# Tuning a helical minibinder against an archaeal thioredoxin

The landmark of this site is a phenylalanine on a target helix, approached by both helices of a 68-residue minibinder. The target is thioredoxin from an ANME-2 cluster archaeon.

Target sequence: MSKVVLIDFYADWCGPCKMQDPIIDKLKGKFANSVKFRKVDVDSNMDVSSKYGIHAVPTLAIGKNGAIFKKYVGVTRPDVL

Starting binder: MASLSSSDYYDYFQYVMNQLIDKSANEFEAIVQAAQDEDDDDEDKIDEKLIKILEKILAAFFAFMKYF

Computed backbone of the complex, before any changes:
Amino acid sequence: MSKVVLIDFYADWCGPCKMQDPIIDKLKGKFANSVKFRKVDVDSNMDVSSKYGIHAVPTLAIGKNGAIFKKYVGVTRPDVL
Amino acid sequence: MASLSSSDYYDYFQYVMNQLIDKSANEFEAIVQAAQDEDDDDEDKIDEKLIKILEKILAAFFAFMKYF
């Protein structure tokens, strides 16, 4: 079994994050045997978000063995207020 | 650009992403089968190909997100 992980960094205030949910569900349906899926609420997990340098949502990250290889960052950032 | 509503664009997005994900899953299964046909699969080589497949899917996803 592969050790590849996809991590979904989201927040409740993030409208575009909700548009991801059906796509992530489809991806899970096809890749669950090969990819581990995690979902991280950035407001409740600020230590995890800081560790991986997450400064905006939505962010989808691809990693392996606890290291992140790629991040795909949306345009909405928590600190833009 | 056509006068599509947000829900029409969302339906198109869903359709395109579903097709891409299905095609990508078939591609990955073929990669796994080819590795098994040769010998014990090299987990790192298979993971590398999986990561590239996921990157393509996520790049397409975020390209669509610009239109929301």

That phenylalanine is target F31. Binder helix 1 follows the target helix from M19 to F31, while helix 2 covers a hydrophobic strand surface that includes target V4, L6, L60, I62 and Y72. All structures and binding changes here are computational predictions, not measurements.

Each round modifies the template, meaning the best design so far. Target residues are labelled as such, and all others belong to the binder.

## Helix 2 and the target's strands

Round 1 tests I21->F + L50->Y + E55->D + F62->L, and predicted binding is far worse than for the starting template. The variant cannot be placed reliably, so there are no new contacts to read. Crowding is plausible, since aromatics replace both I21, against target L27, and L50, among target V4, F31 and V35.

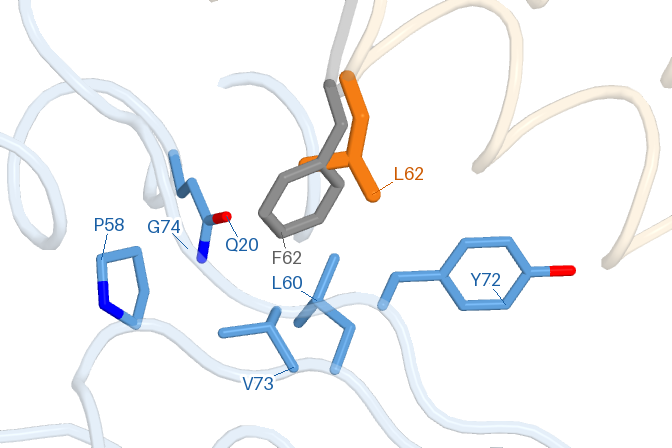
F62->L near target L60, Y72, V73 and G74, with the old side chain gray, the new one orange and target residues blue. The close-ups each come from a single predicted structure, whose polar contacts are dashed; a bond that most other predictions lack is treated as absent in the text.

In round 2, the binder with I51->Y + L54->E + F61->D is expected to bind far less avidly than the template. Again no trustworthy pose emerges. L54 normally meets target V35 and I62, and F61 meets target Q20, I23 and L60. Stripping water from carboxylates to bury them on this mostly oily surface is probably costly.

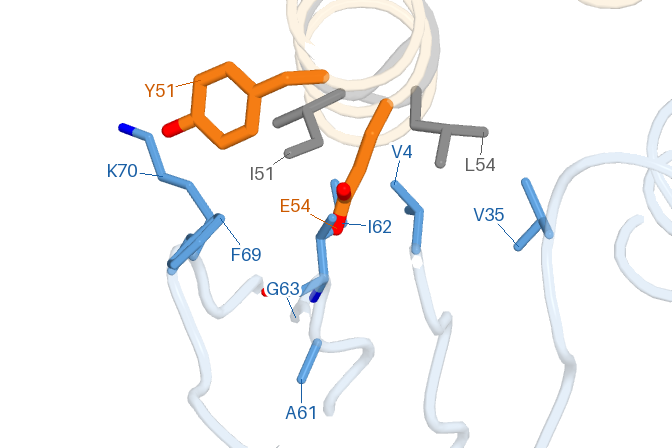
L54->E + I51->Y, laid onto the template's pose beside target V4, V35, I62 and F69.

Carrying E43->D + A59->Y, the round 3 binder is predicted to be about as strong as the template. The shorter acid gives up a faint contact with target M1 and S2, and tyrosine only grazes target Y72, as alanine does. Neither change is kept.

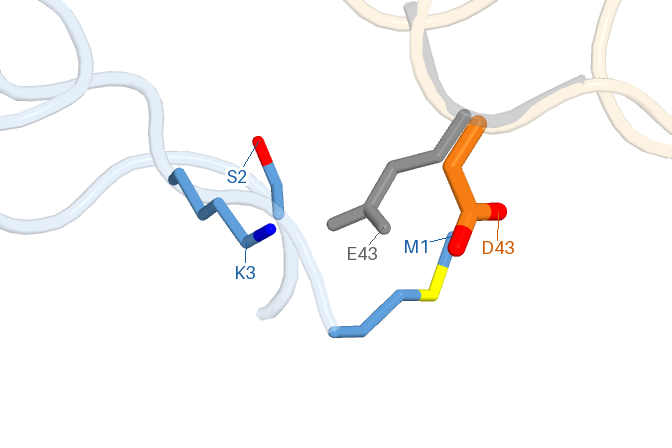
E43->D beside target M1, S2 and K3.

Round 4 brings D47->Y + L54->I + E55->V + F62->V, and computed binding is worse. Y47 forfeits the salt bridge to target K64 and the hydrogen bond to target S2. I54 leaves target V35 and I62 for target F31, and both valines reach less of the strands. The loss appears spread along helix 2.

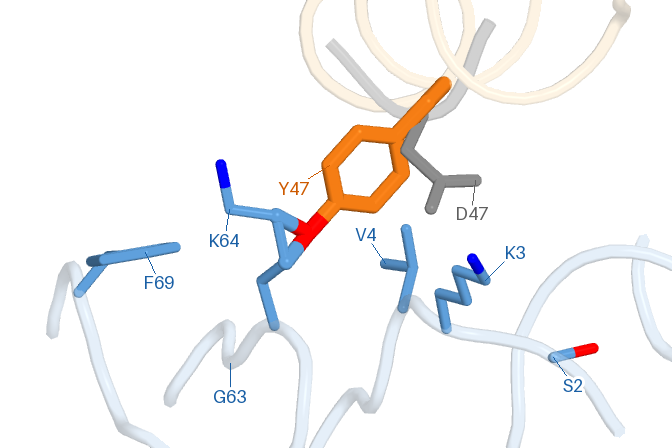
D47->Y with target S2, K3, V4 and K64.

With N18->L + E43->Q + E55->P + L58->M, round 5 should, by prediction, bind less avidly than the template. M58 keeps target L60 and Y72 but loses target L6 and I62, and the D47 salt bridge disappears. Proline still contacts the strands, but it lacks a backbone NH and may distort the helix. Positions 18 and 43 keep their partners.

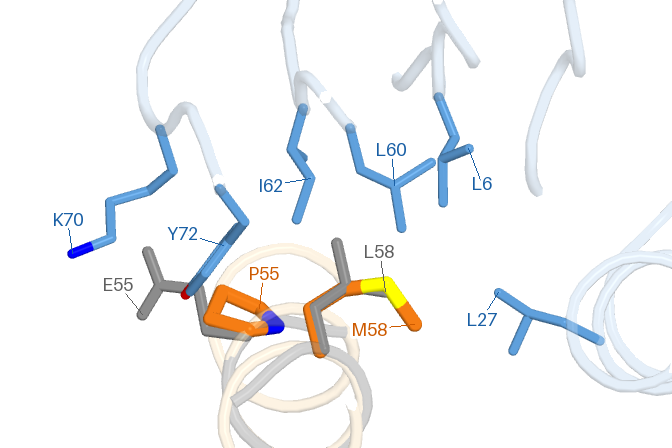
L58->M + E55->P against target L6, L60, I62 and Y72.

## Around target M19, Q20 and I23

Carrying F13->Y + F62->A, the round 6 binder is predicted to be stronger and replaces the starting design as template. Y13 stays on target I23 and adds packing against target M19, plus a hydrogen bond to its backbone. A62 gives up most of the ring's contacts, yet A59 now meets target Y72 and E55 reaches target I62. Removing bulk may let helix 2 settle closer, though either change could supply the gain.

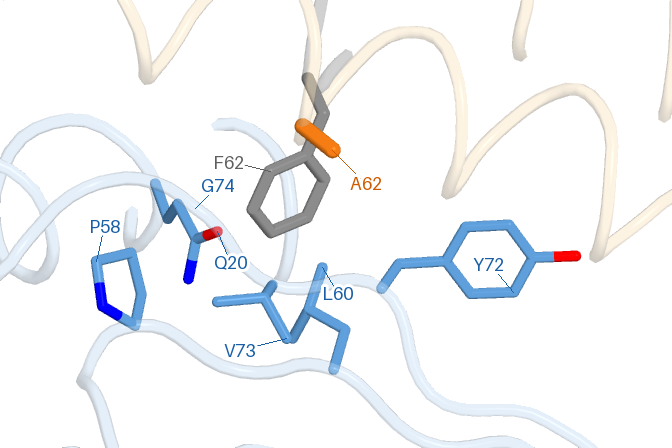
F62->A facing target L60, Y72, V73 and G74.

Round 7 tests Q14->L + F28->W + F61->N. Modelled binding is better, so all three join the template. L14 offers target I23 a more hydrophobic neighbour. W28 stays against target F31 and adds a hydrogen bond to target S34, which a phenylalanine side chain cannot make. N61 trades packing for a hydrogen bond to target Q20, a natural partner for a neutral amide.

Elsewhere, Y10 takes over from Y13 in bonding to the target M19 backbone, N18 bonds to target K26, and I53 meets target F31. The credit cannot be divided among the changes.

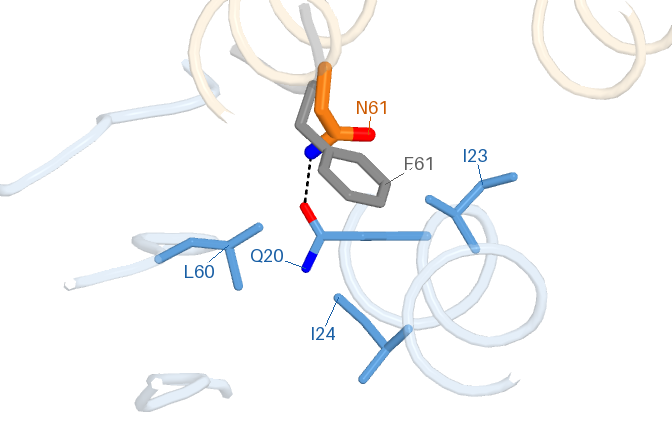
F61->N among target Q20, I23, I24 and L60.

## The middle of the interface

In round 8, the binder with I51->F + L54->R + K66->E is expected to bind far less avidly, and no dependable complex is found. In the template, I51 and L54 share target I62, while K66 bonds to target G74 through backbone atoms. As in round 2, a charge at 54 arrives with an aromatic at 51, so buried charge and crowding are both suspects.

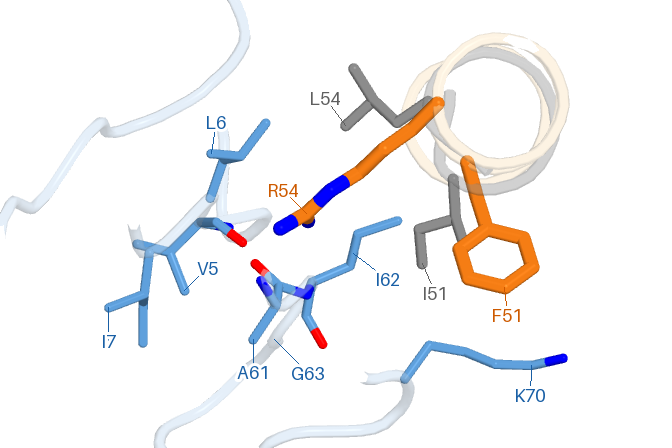
L54->R + I51->F, laid onto the template's pose near target L6, I62 and K70.

Carrying L14->D + I21->Y + A25->I + I57->Y, round 9 is a weaker binder in the model. D14 largely lets go of target I23, and Y57 shifts from target F31 toward target I23. The larger residues at 21 and 25 keep their partners but may displace helix 1. The Y10 hydrogen bond and the D22 salt bridge to target K26 vanish, although E29 gains a bridge to target K30.

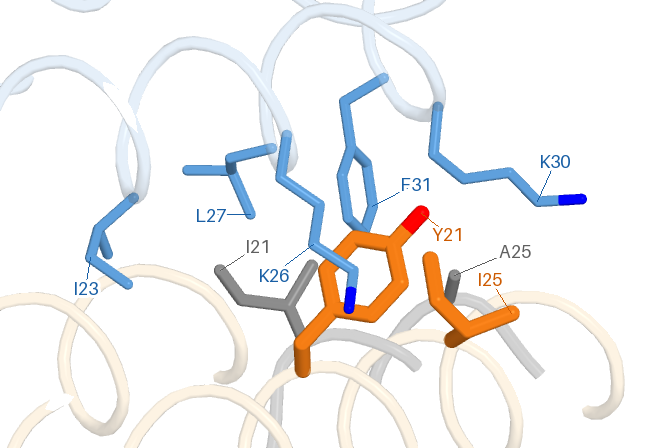
I21->Y + A25->I along target K26, L27, K30 and F31.

## Helix 1 and its surroundings

Round 10 tries Q19->R + D39->G + A60->I + F64->L. Predicted binding is better, and this becomes the template. None of these positions holds a lasting contact with the target before or after, so the contacts do not explain the gain.

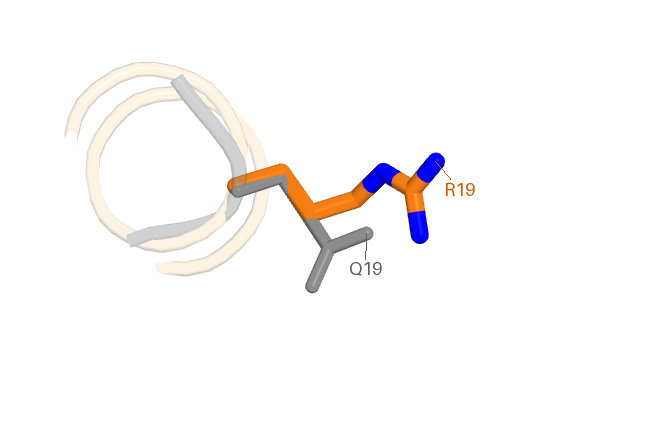
Q19->R, with no target residue close enough to draw.

The round 11 binder, with Q33->K + E38->N, is expected to bind about as avidly as the template, which stays. Both positions remain clear of the target, and the shift toward positive charge brings no evident benefit.

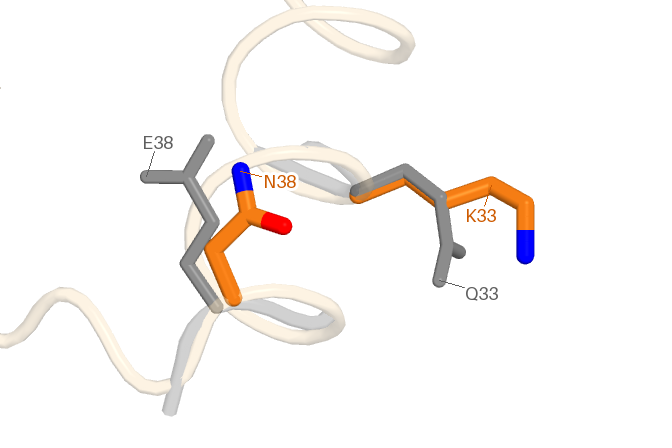
Q33->K + E38->N, with no target residue in range.

Carrying A2->S + Y15->R + E38->N, round 12 is modelled as much the same binder and is not adopted. None of the three engages the target. The hydrogen bond from N18 to target K26 drops out, which suggests it is dispensable.

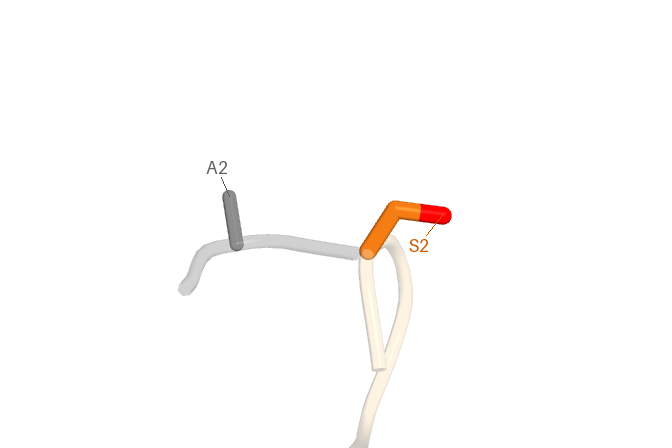
A2->S, with the old binder laid onto the new pose and no target residue nearby.

Round 13 tests M17->S + N18->L + D44->Q + I57->R, and computed binding is worse. Neutral Q44 cannot keep the salt bridge to target K64, and R57 abandons target L27 and F31, a hydrophobic patch poorly suited to a charge. S17 still meets target I23, though with less nonpolar surface to offer. L18 exchanges its hydrogen bond for added contact with that same isoleucine.

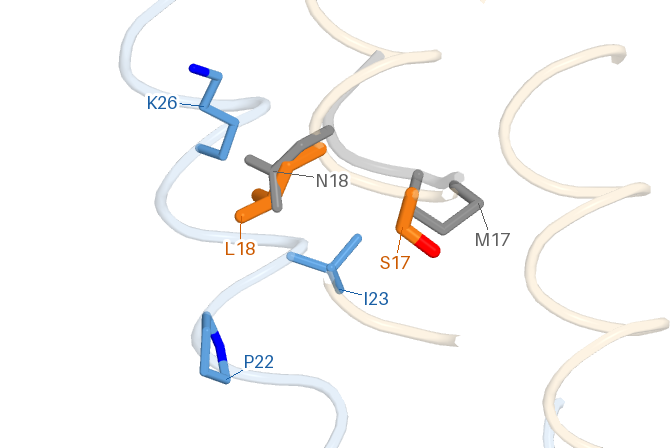
N18->L + M17->S beside target P22, I23 and K26.

With E38->N + D40->E, round 14 is predicted to bind about as avidly as the template and is set aside. These residues sit where helix 1 runs into the connecting loop, and neither version holds on to the target.

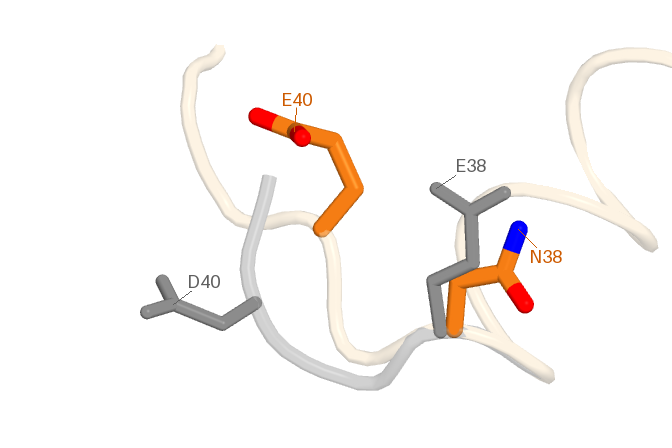
E38->N + D40->E, with no target residue near enough to show.

## Target F31 and the neighbouring strands

Carrying A2->S + K23->E + S24->G, the round 15 binder is expected to match the template, which is retained. Position 24 only brushes target F31 either way. L54 slips off target I62 and I57 off target F31, so some rearrangement seems tolerable while these side chains stay hydrophobic.

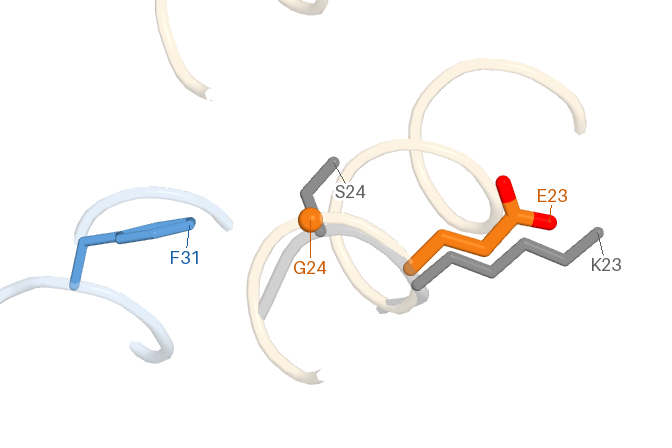
S24->G + K23->E near target F31.

Round 16 brings W28->E + L58->F + M65->Q, and modelled binding is worse. E28 still bonds to target S34 but puts an acid in place of a broad ring beside target F31. Q65 bonds to target Q20 while losing methionine's contacts with target P16, P58 and G74. F58 keeps leucine's partners, though its bulk may explain why A59 leaves target Y72. Lost nonpolar packing is a likely cost.

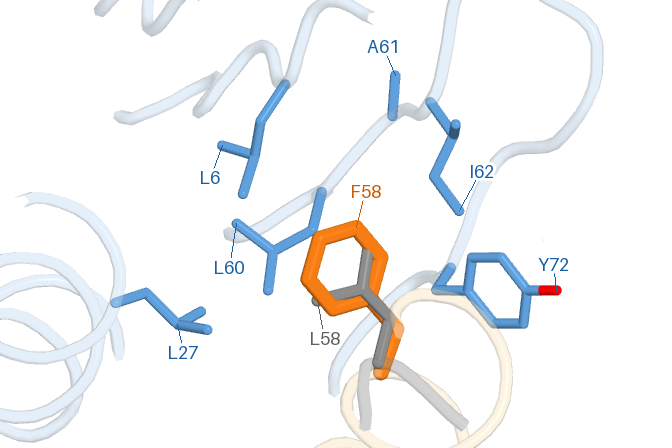
L58->F among target L6, L60, I62 and Y72.

In round 17, the binder with N26->A + K56->R should, by prediction, bind as avidly as the template. Neither position makes a stable target contact, and arginine preserves lysine's charge. The template stays.

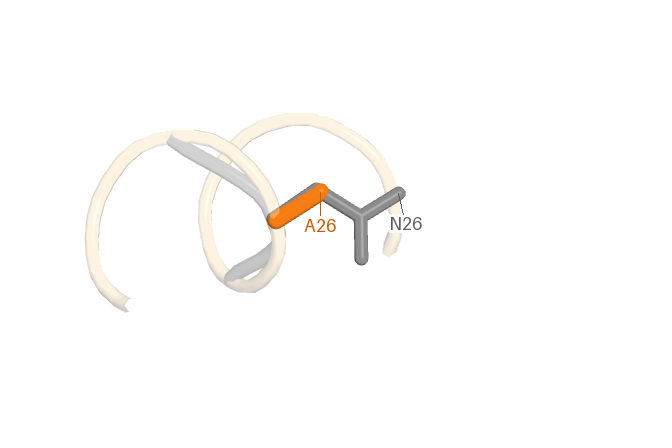
N26->A, with no target residue within drawing distance.

Carrying I21->V + S24->G + D37->E + E55->A, round 18 is computed to be roughly equivalent and is not carried forward. V21 still reaches target K26, L27 and K30. A55 loses most of glutamate's contact with the strands, suggesting that a long side chain is optional there. I53 and I57 leave target F31, but L54 moves onto it, perhaps compensating.

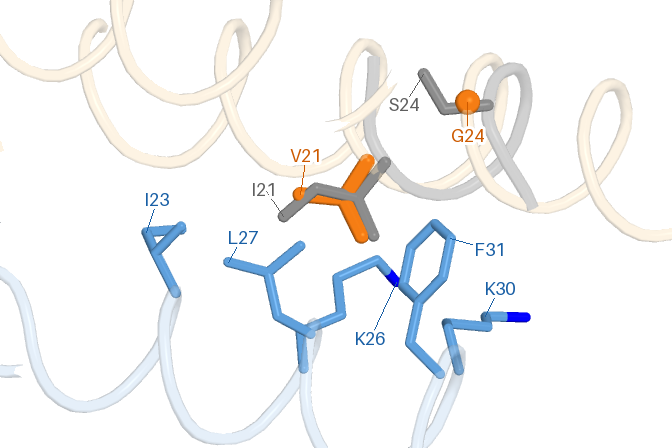
I21->V + S24->G along target K26, L27, K30 and F31.

Round 19 tests Y10->W + Y13->F + M17->L + L58->Q, and predicted binding is far worse. Q58 loses target L6 and I62 and brings a polar amide into the hydrophobic centre, a plausible main cause. W10 also loses the hydrogen bond to the target M19 backbone, while F13 and L17 remain on target I23.

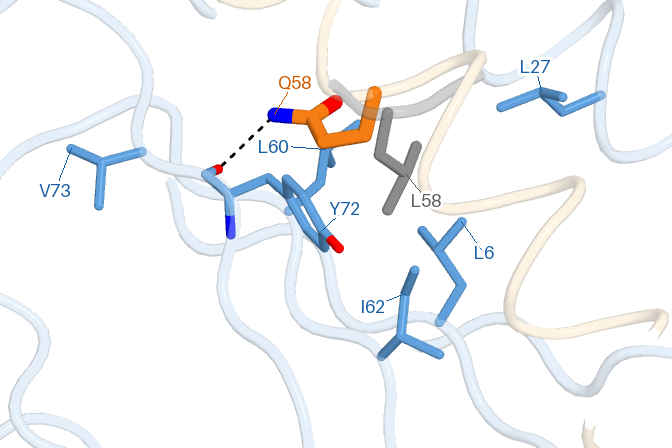
L58->Q facing target L6, L60, I62 and Y72.

## The whole interface

The best design is the round 10 template, which combines the changes of rounds 6, 7 and 10 and is predicted to bind far better than the start.

Final binder: MASLSSSDYYDYYLYVMNRLIDKSANEWEAIVQAAQDEGDDDEDKIDEKLIKILEKILAINAALMKYF

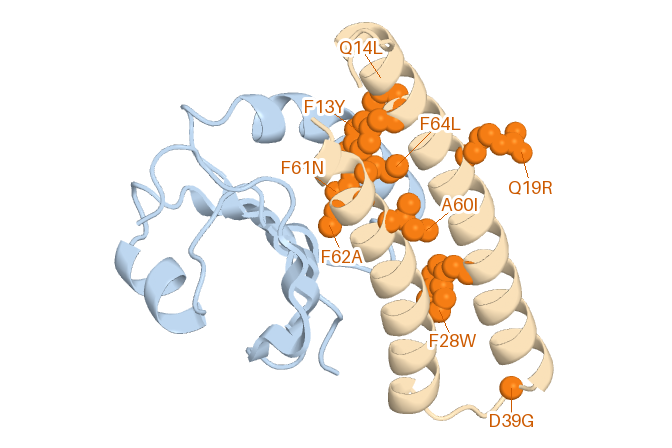
The final complex, with the target pale blue, the binder pale orange and side chains that differ from the start as orange spheres.

Because changes always come in groups, preferences at single positions are inferences. The predictions favor an aliphatic centre on helix 2: L50, I51, L54 and L58 over target V4, L6, V35, L60 and I62, with I57 against target L27 and F31. Every variant that replaces L54 or L58 fares worse, even when the replacement is hydrophobic, so shape seems to matter too.

Along helix 1, they favor hydrophobic cover for target I23 from positions 13, 14 and 17, a modest branched residue at 21, and tryptophan at 28 beside target F31. Toward the end of helix 2, the preferred combination is a neutral amide at 61, alanine at 62 and methionine at 65. Polar groups do best with a matching partner: Y10 with the target M19 backbone, N61 with target Q20, D22 with target K26 and K30, and D44 and D47 with target K64.

The predictions argue against charge at 54 or 57, a polar residue at 58, aromatics at 21, 50 or 51, proline within helix 2, and removing the acids that face target K64.